# Reading a greasy groove with acidic edges

How do you hold on to a surface that is mostly oil but has charge around its rim? That is the problem this site poses. The target is a tyrosine-protein phosphatase from Thermomonosporaceae, and the region of interest is rich in leucine, valine, phenylalanine and methionine, with aspartates and glutamates scattered among them. Greasy side chains should suit the middle and positive ones the acids, but a small helical binder has to do both at once.

Target sequence: MTPRTPRLVSAALAGAVALAPFTLPAPASAAPAAAPTASAVRDVAVDGAVNVRDIGGYASKDGRHVRYGLVYRSASLSKVTATGVAQLQRLGLTASVDFRSQLEVGMSGADKLPAGVTPVAANINAFSPTLLTMVPDLLKAVLAQDKPGEFMALSYRGFVHDPDSRKQFAAALTRIASGQGPVLYHCTEGKDRTGVMTAILLTILGVPKTQVYADYLRSNEELADQNAAELAELQKLGIDPALVEPFLTVRASYLDTAFDQIKRDYGTFGAFVAKGLGIDAATQAALRKQLLQ

The binder is a minibinder of 83 residues, built mainly from four helices.

Starting binder: MSKKQKKFLIHFIKFFIIFNIFKKSNKNKKTLSDLYELFLEVLKQIDKINTYEEAEKYFKKLKKKSKNHPLKSKFFKLVFRII

Folding the sequences together gives this model.
Amino acid sequence: MTPRTPRLVSAALAGAVALAPFTLPAPASAAPAAAPTASAVRDVAVDGAVNVRDIGGYASKDGRHVRYGLVYRSASLSKVTATGVAQLQRLGLTASVDFRSQLEVGMSGADKLPAGVTPVAANINAFSPTLLTMVPDLLKAVLAQDKPGEFMALSYRGFVHDPDSRKQFAAALTRIASGQGPVLYHCTEGKDRTGVMTAILLTILGVPKTQVYADYLRSNEELADQNAAELAELQKLGIDPALVEPFLTVRASYLDTAFDQIKRDYGTFGAFVAKGLGIDAATQAALRKQLLQ
Amino acid sequence: MSKKQKKFLIHFIKFFIIFNIFKKSNKNKKTLSDLYELFLEVLKQIDKINTYEEAEKYFKKLKKKSKNHPLKSKFFKLVFRII
């Protein structure tokens, strides 16, 4: 049995209850239709795909905001329907950057893309052989068998430590910086490799960490229905869903681990961008010019 | 260690982690033995896959082999989804 979630409702939301013992006689005028949340504004409907969203709207530390309509993130597009292709076409994409490994593409299939969208293979091995050079971290994760989240966290070290992975993130950033039109990037679930890519990009744009992490953690809500169905099937087969859930979700501790590895290797995020990704000041300026308003 | 040996070892570690989750949860010895045998067969083949076309062909066969075994199907989905 899952423990009950404690109440998270702020005193502001509950304040009317405490102060108005007779709130019944003021007929609550019909509450206005719920305004979409900031996260819902970013959501993009693509039939046959999940976790599809615009990364725009976040405030930058310099007072500007990330523009909408230029950069999208998603899960795999391999099951996109004809309706979904028409929906993708409305985005005006010039490129779709696929971070999936060759094995993943072989398993799940090629993306279904509108005409005029350039498929860009930017393969990142989610669990890179480079991790074999990080023996203390690898041993820690393997020895934590009852905590599969430690193994997920280890994979995030690989995304930023592995030169081949950094090369693919850099290629995506360069494509966006070129100003050729809107770009979508994705992996299989759009949560891990895609999440690290988005965290890197938003940090370059000066988005505060609170919003960088909020965007990253949004994948849990976006994937919730898919994950609940998968966990229910596994539970029917006798598999403890608590041991699998860490692989299907994202946690702040996973993204923390990527930033910790950046600090280990480069000292600062700025050094990581310049030296680790090879993205020079001119390209960083182009990203800000393209994506901030 | 050679590039091929590193590739094998990293996939072995992935399989090992998922296998232990399944072993912890499901004590049926025949089921675990069948998973272990299929796990070894997959490891033997995966270092021979170098192109998208080879991967597609192999996974088509693996899906066919496991389609009447829901637990095996979920095992390999997790192994290959994990990163």

Every structure and every outcome here is computed, not measured: a model predicts each complex, and the changes in binding come from scoring those predictions. Each mutant is compared with the incumbent, the best design so far, and replaces it only if it is predicted to bind better. Pause at each question and guess before reading on.

## I10→G and Y52→E

What happens to predicted affinity when the incumbent, here the starting binder, takes I10→G and Y52→E together? It rises, and this mutant becomes the new incumbent.

The binder's I10, on helix 1, packs against the target's F127, P129 and L132. Glycine has no side chain to do that, and G10 only grazes F127. On helix 3, Y52 leaves the target's V105 and G106, and E52 rests on Q102 instead. Elsewhere the binder's H11 gains L103, N20 gains Q145 and F22 gains L234, while I18 loses F247. The local contacts don't explain the gain, since glycine gives up greasy packing. Nor can the two changes be told apart.

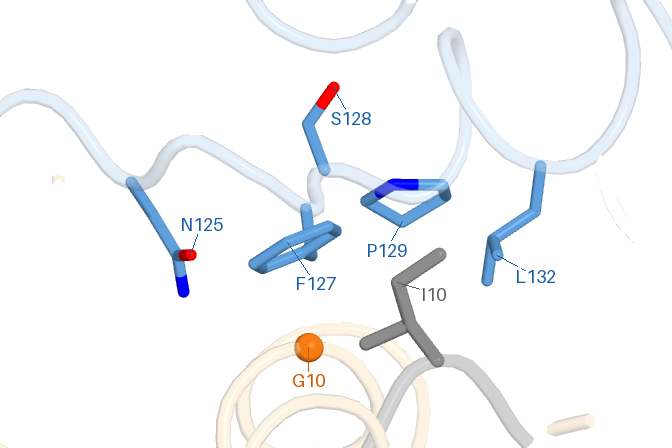
Close-up of I10→G beside the target's N125, F127, S128, P129 and L132, with the old side chain in gray, the new one in orange and the target's residues in blue. Each close-up shows one of several predicted models, with close polar atoms joined by dashes; some don't hold up in repeat predictions, and the text doesn't count them.

## K6→Y and N20→I

How do K6→Y and N20→I, both on helix 1, affect the binder's affinity for the target? There is no discernible predicted effect, so the incumbent stays.

In the incumbent, the binder's K6 has no lasting contact with the target. Y6 finds some, against S128 and P129. N20 touches the target's Q145, and I20 trades that for L143, a greasy partner for a greasy side chain. The binder's H11 also picks up a hydrogen bond to S101. All this looks like progress, yet the prediction doesn't move. New contacts are not always worth something, and here the contacts don't say why.

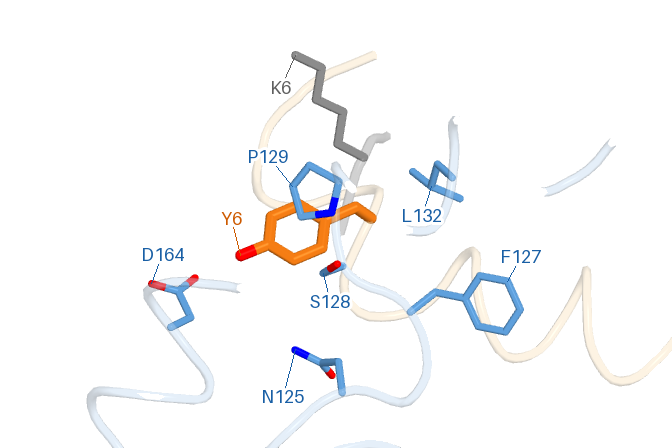
Close-up of K6→Y near the target's N125, F127, S128, P129, L132 and D164.

## P70→G and F80→Q

Should you expect a boost from P70→G and F80→Q, both on helix 4? No, expect a steep decline in predicted binding. The incumbent stays.

The binder's P70 only grazes the target's L237, and G70 loses even that. F80 is busier, lying against L103 and M107. Q80 keeps M107 and adds a hydrogen bond from its side chain to that residue's backbone, but it lets go of L103. A likely reason for the drop is that a polar amide is a poor stand-in for an aromatic ring among greasy neighbors. Since P70 changes too, F80→Q can't take all the blame.

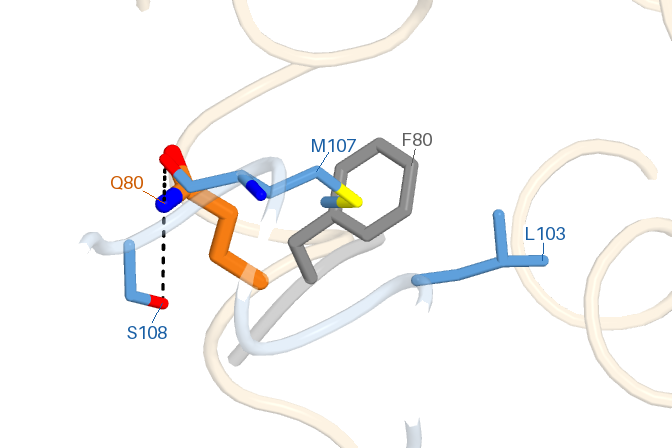
Close-up of F80→Q with the target's L103, M107 and S108.

## K7→V and I83→N

If the binder carried K7→V and I83→N, would it bind the target more strongly? Yes, it is predicted to, and this mutant takes over as the incumbent.

On helix 1, the binder's K7 has no steady contact with the target, whereas V7 packs against S101 and L103. At the tail end of the chain, I83 touches the target's A126, M152 and F159. N83 gives up the first two, keeps F159 and gains a hydrogen bond to S155. The backbone hydrogen bond that residue 83 makes to R193 survives. Nearby on helix 1, K6 now forms a salt bridge with the target's D162. One plausible reading is that each new side chain suits its surroundings, valine beside a leucine and asparagine beside a serine, though the pair is only tested together.

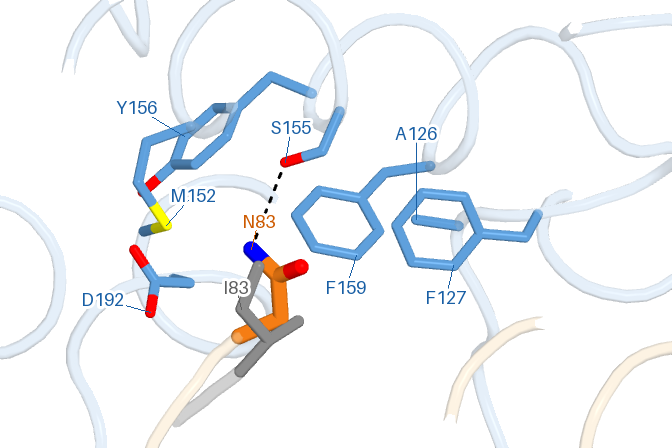
Close-up of I83→N among the target's A126, F127, M152, S155, Y156, F159 and D192.

## K6→I and I17→V

If K6→I and I17→V were made on helix 1, would binding to the target suffer? Yes, predicted binding gets worse, and the incumbent stays.

K6 now has a real job: its side chain forms salt bridges with the target's D162 and D164, while its backbone hydrogen-bonds to N125. I6 packs on P129 and L132 instead. V17 still reaches the same target residues as I17 did, namely V142, F151 and F247, but with a smaller side chain. The loss of a positive charge facing two acids probably contributes, though the trimmed side chain at 17 may matter as well.

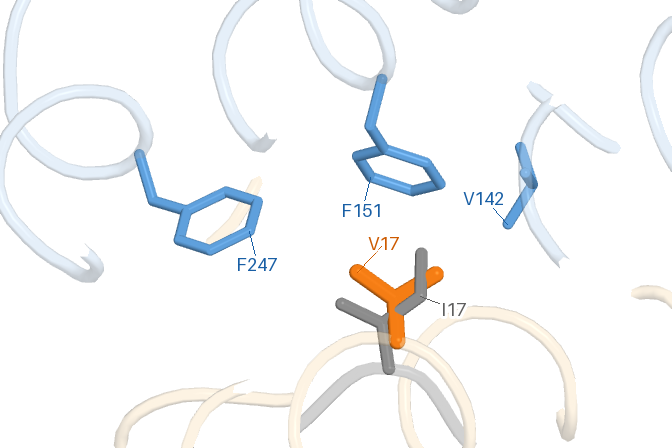
Close-up of I17→V with the target's V142, F151 and F247.

## F76→L and R81→Y

A colleague thinks the mutant with F76→L and R81→Y, both on helix 4, binds the target more poorly than the incumbent. Is that so? Your colleague is right as far as the prediction goes, and the drop is large. The incumbent stays.

The binder's F76 merely brushes the target's M107, and L76 does not hold even that. R81 does much more, with salt bridges to E189 and E230 and a hydrogen bond to N227. Y81 has no steady contact at all. Tyrosine carries no positive charge to offer those glutamates, which likely accounts for much of the fall, although F76→L comes along with it.

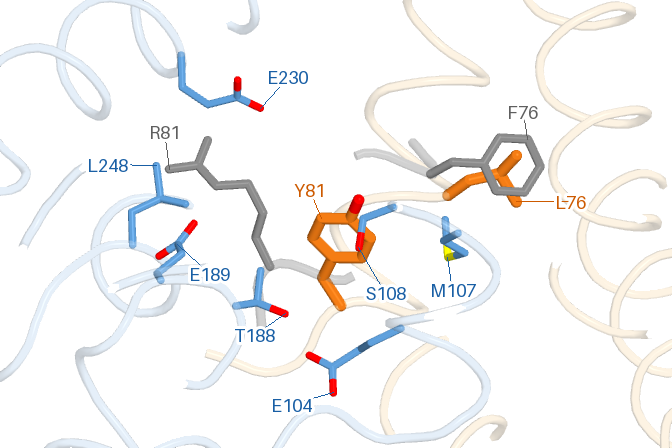
Close-up of R81→Y and F76→L with the target's E104, M107, S108, T188, E189, E230 and L248.

## H11→F and I82→W

What do H11→F, on helix 1, and I82→W, in the loop after helix 4, do to predicted affinity? It falls sharply, and the incumbent stays.

The binder's H11 packs on the target's L103, but F11 only skims it. W82 keeps I82's contact with F247 and adds F151, so by contacts alone it looks like a gain. Meanwhile K6 loses its salt bridge with D162, and V7 loses S101. Bulk may be hard to fit at one or both positions, but the contacts don't settle it.

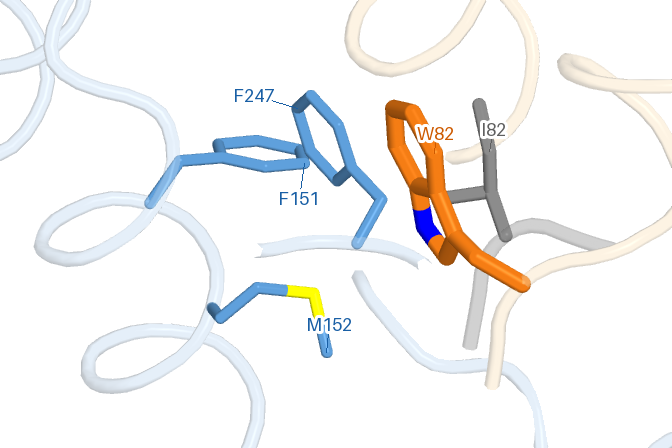
Close-up of I82→W with the target's F151, M152 and F247.

## S25→Q and F80→Q

How do S25→Q, on helix 1, and F80→Q, on helix 4, affect the binder's affinity for the target? It is predicted to decrease by a wide margin. The incumbent stays.

Q25 keeps what S25 had, a contact with the target's I239 and a hydrogen bond to the backbone of D240, and adds L243. F80 touches L103, E104 and M107, while Q80 holds only M107. This is the second appearance of F80→Q, with a different partner and again a large loss. That strengthens the inference that this spot wants a greasy ring, without proving it.

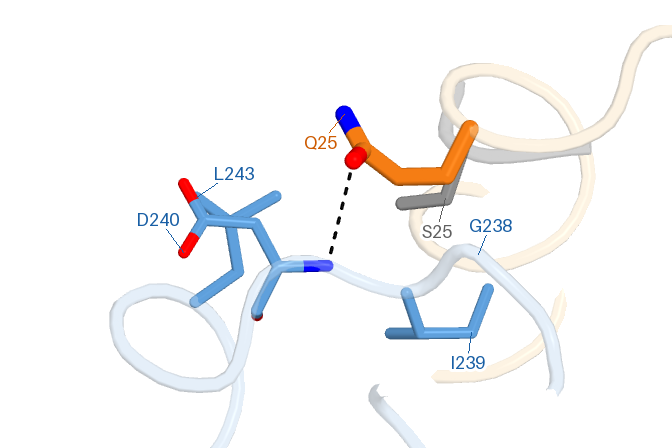
Close-up of S25→Q with the target's G238, I239, D240 and L243.

## E56→V and K77→R

Should you expect E56→V, on helix 3, and K77→R, on helix 4, to boost binding? No, a decline is predicted, and the incumbent stays.

E56 barely meets the target's G106, while V56 settles on both L103 and G106. K77 forms a salt bridge with E230, and R77 has no steady contact, even though arginine carries the same positive charge. The lost salt bridge is a reasonable suspect. Size and shape seem to matter here as well as charge.

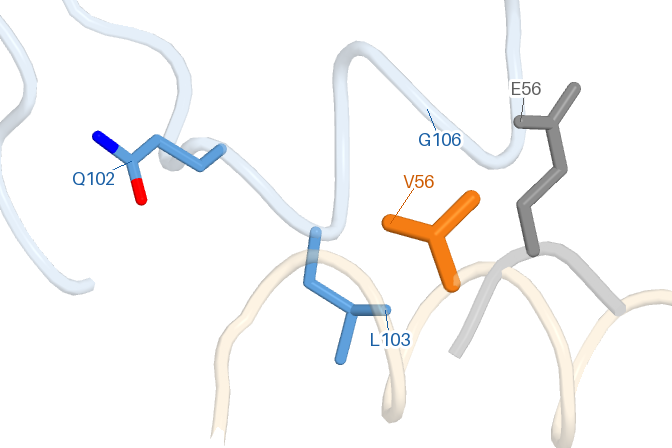
Close-up of E56→V with the target's Q102, L103 and G106, the old binder laid onto the new pose.

## I13→L and E56→V

If the binder carried I13→L, on helix 1, along with E56→V, would its binding get stronger? No, it is predicted to stay about the same, so the incumbent stays.

I13 sits among the target's F127, L132, V142 and F151. L13 keeps the two phenylalanines, drops L132 and V142, and finds L139. V56 again gains L103. Swapping one greasy side chain for another of equal size is a mild change, which fits the flat result. K6 loses its salt bridge with D162 here too, so that loss need not go with a worse prediction.

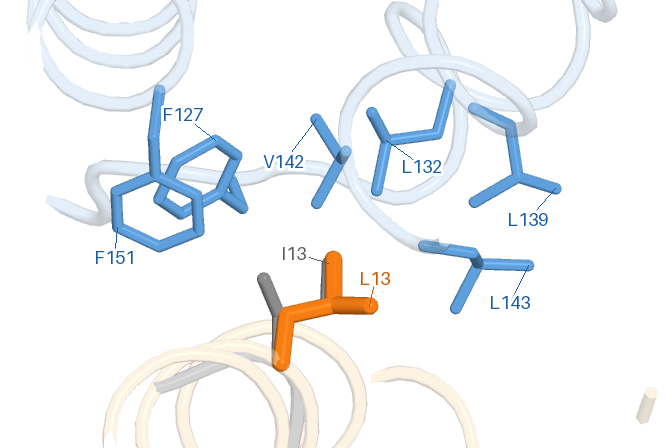
Close-up of I13→L with the target's F127, L132, L139, V142, L143 and F151.

## I13→L and S25→Q

If I13→L were paired with S25→Q, both on helix 1, would binding to the target suffer? Yes, it is predicted to weaken, and the incumbent stays.

L13 again keeps the target's F127 and F151 and loses L132 and V142. Q25 again keeps I239 and its hydrogen bond to the backbone of D240, and gains L243. Elsewhere, the binder's I46 loses L103 and V7 loses S101. Since I13→L came out level in other company, S25→Q draws some suspicion, but its own contacts offer no reason.

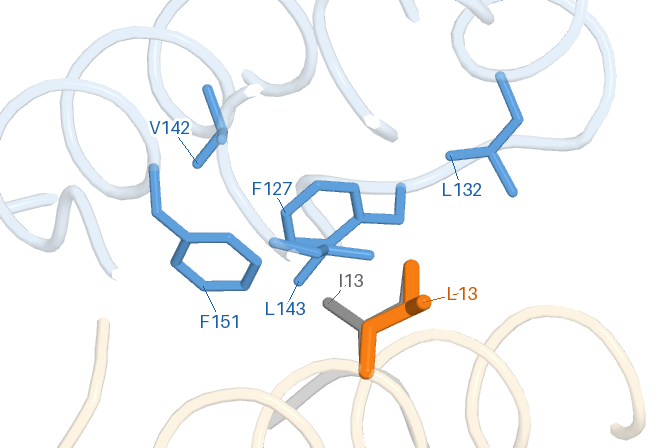
Close-up of I13→L with the target's F127, L132, V142, L143 and F151.

## F59→Y and L78→W

Is your colleague right that F59→Y, on helix 3, with L78→W, on helix 4, gives a poorer binder than the incumbent? Yes, by a large margin in the prediction. The incumbent stays.

F59 packs on the target's L103, G106 and M107, and Y59 loses G106. L78 touches only V244, whereas W78 spreads over E230, L234, V244, F247 and L248 and hydrogen-bonds to E230. Yet the whole binder shifts in its predicted pose, and K6 loses D162. The large tryptophan may force that shift. Gaining neighbors at one position does not guarantee a better complex.

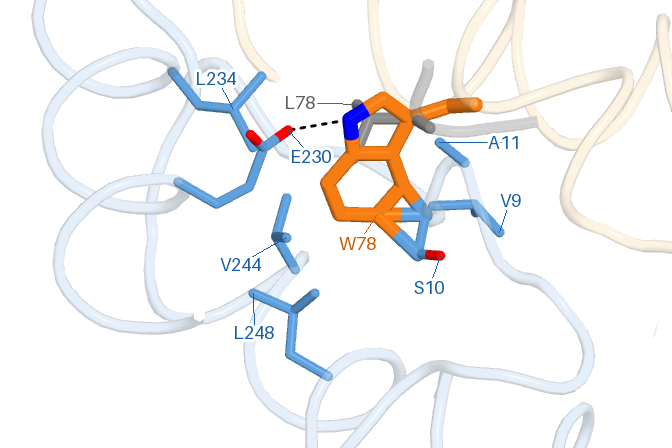
Close-up of L78→W with the target's V9, S10, A11, E230, L234, V244 and L248.

## E56→K and F59→W

What becomes of predicted affinity when helix 3 takes both E56→K and F59→W? It drops steeply, and the incumbent stays.

K56 packs on the target's L103, where E56 only brushed G106. W59 keeps L103 and M107 but, like tyrosine before it, loses G106. Phenylalanine may simply be the size that fits here, though each test of position 59 had a partner.

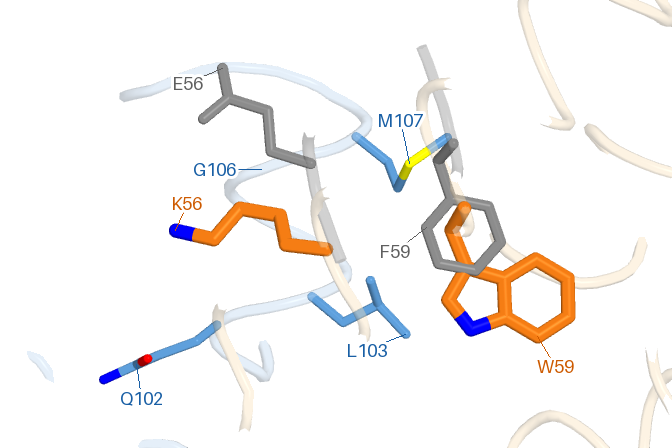
Close-up of F59→W and E56→K with the target's Q102, L103, G106 and M107, the old binder laid onto the new pose.

## L78→I and I82→N

How do L78→I, on helix 4, and I82→N, in the loop after it, affect the binder's affinity for the target? A large decrease is predicted, and the incumbent stays.

I78 keeps the target's V244 and adds L234. N82, however, loses I82's contact with F247 and finds nothing steady in its place. A polar side chain beside a phenylalanine is a likely weak point, but the change at 78 can't be cleared.

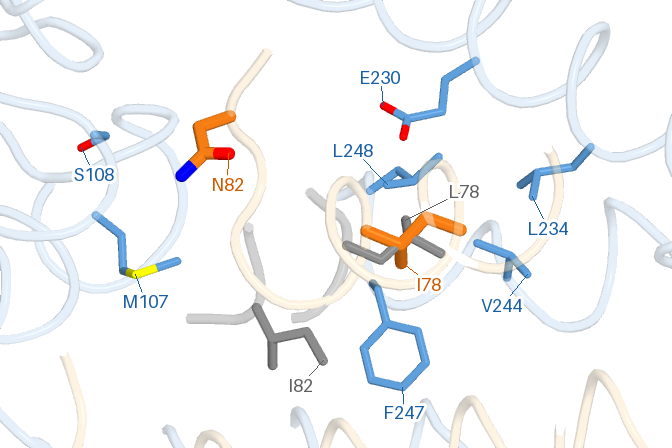
Close-up of L78→I and I82→N with the target's M107, S108, E230, L234, V244, F247 and L248.

## The design that remains

The best design is therefore the starting binder with I10→G, Y52→E, K7→V and I83→N. It is predicted to bind far better than the start, with a confidently modelled interface. Whether it binds in reality is unknown.

Final binder: MSKKQKVFLGHFIKFFIIFNIFKKSNKNKKTLSDLYELFLEVLKQIDKINTEEEAEKYFKKLKKKSKNHPLKSKFFKLVFRIN

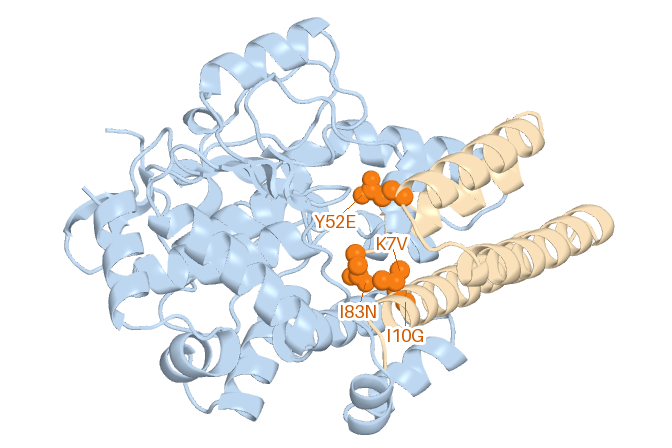
The whole final complex, target in pale blue and binder in pale orange, with the side chains that differ from the start as orange spheres.

## What this target wants from a binder

The predictions favor a greasy core with charge at its edges. On helix 1, I13 and I17 fill the pocket around the target's F127, V142 and F151. Leucine seems tolerable at 13, while valine at 17 was tried only in a losing pair. Around the target's L103 and M107, the predictions favor keeping phenylalanine at 59 and 80: tyrosine, tryptophan and glutamine all came with large losses, though never alone. Positions 78 and 82 call for similar caution. Leucine and isoleucine remain the favored choices there, and neither extra bulk nor extra contacts rescued the alternatives.

At the rim, positive side chains suit the acids: K6 faces D162 and D164, K74 faces E230 and E233, K77 faces E230, and R81 faces E189 and E230. K74 was never varied, so its role rests on contacts alone. Small or polar residues have their place too, with S25 bonding to the backbone of D240 and N83 to S155.

What to avoid, then, is polarity in the greasy core, the loss of positive charge beside the acids, and the habit of judging a change by its new contacts alone. G10 is the best reminder: it gave up packing, yet belongs to a pair predicted to help.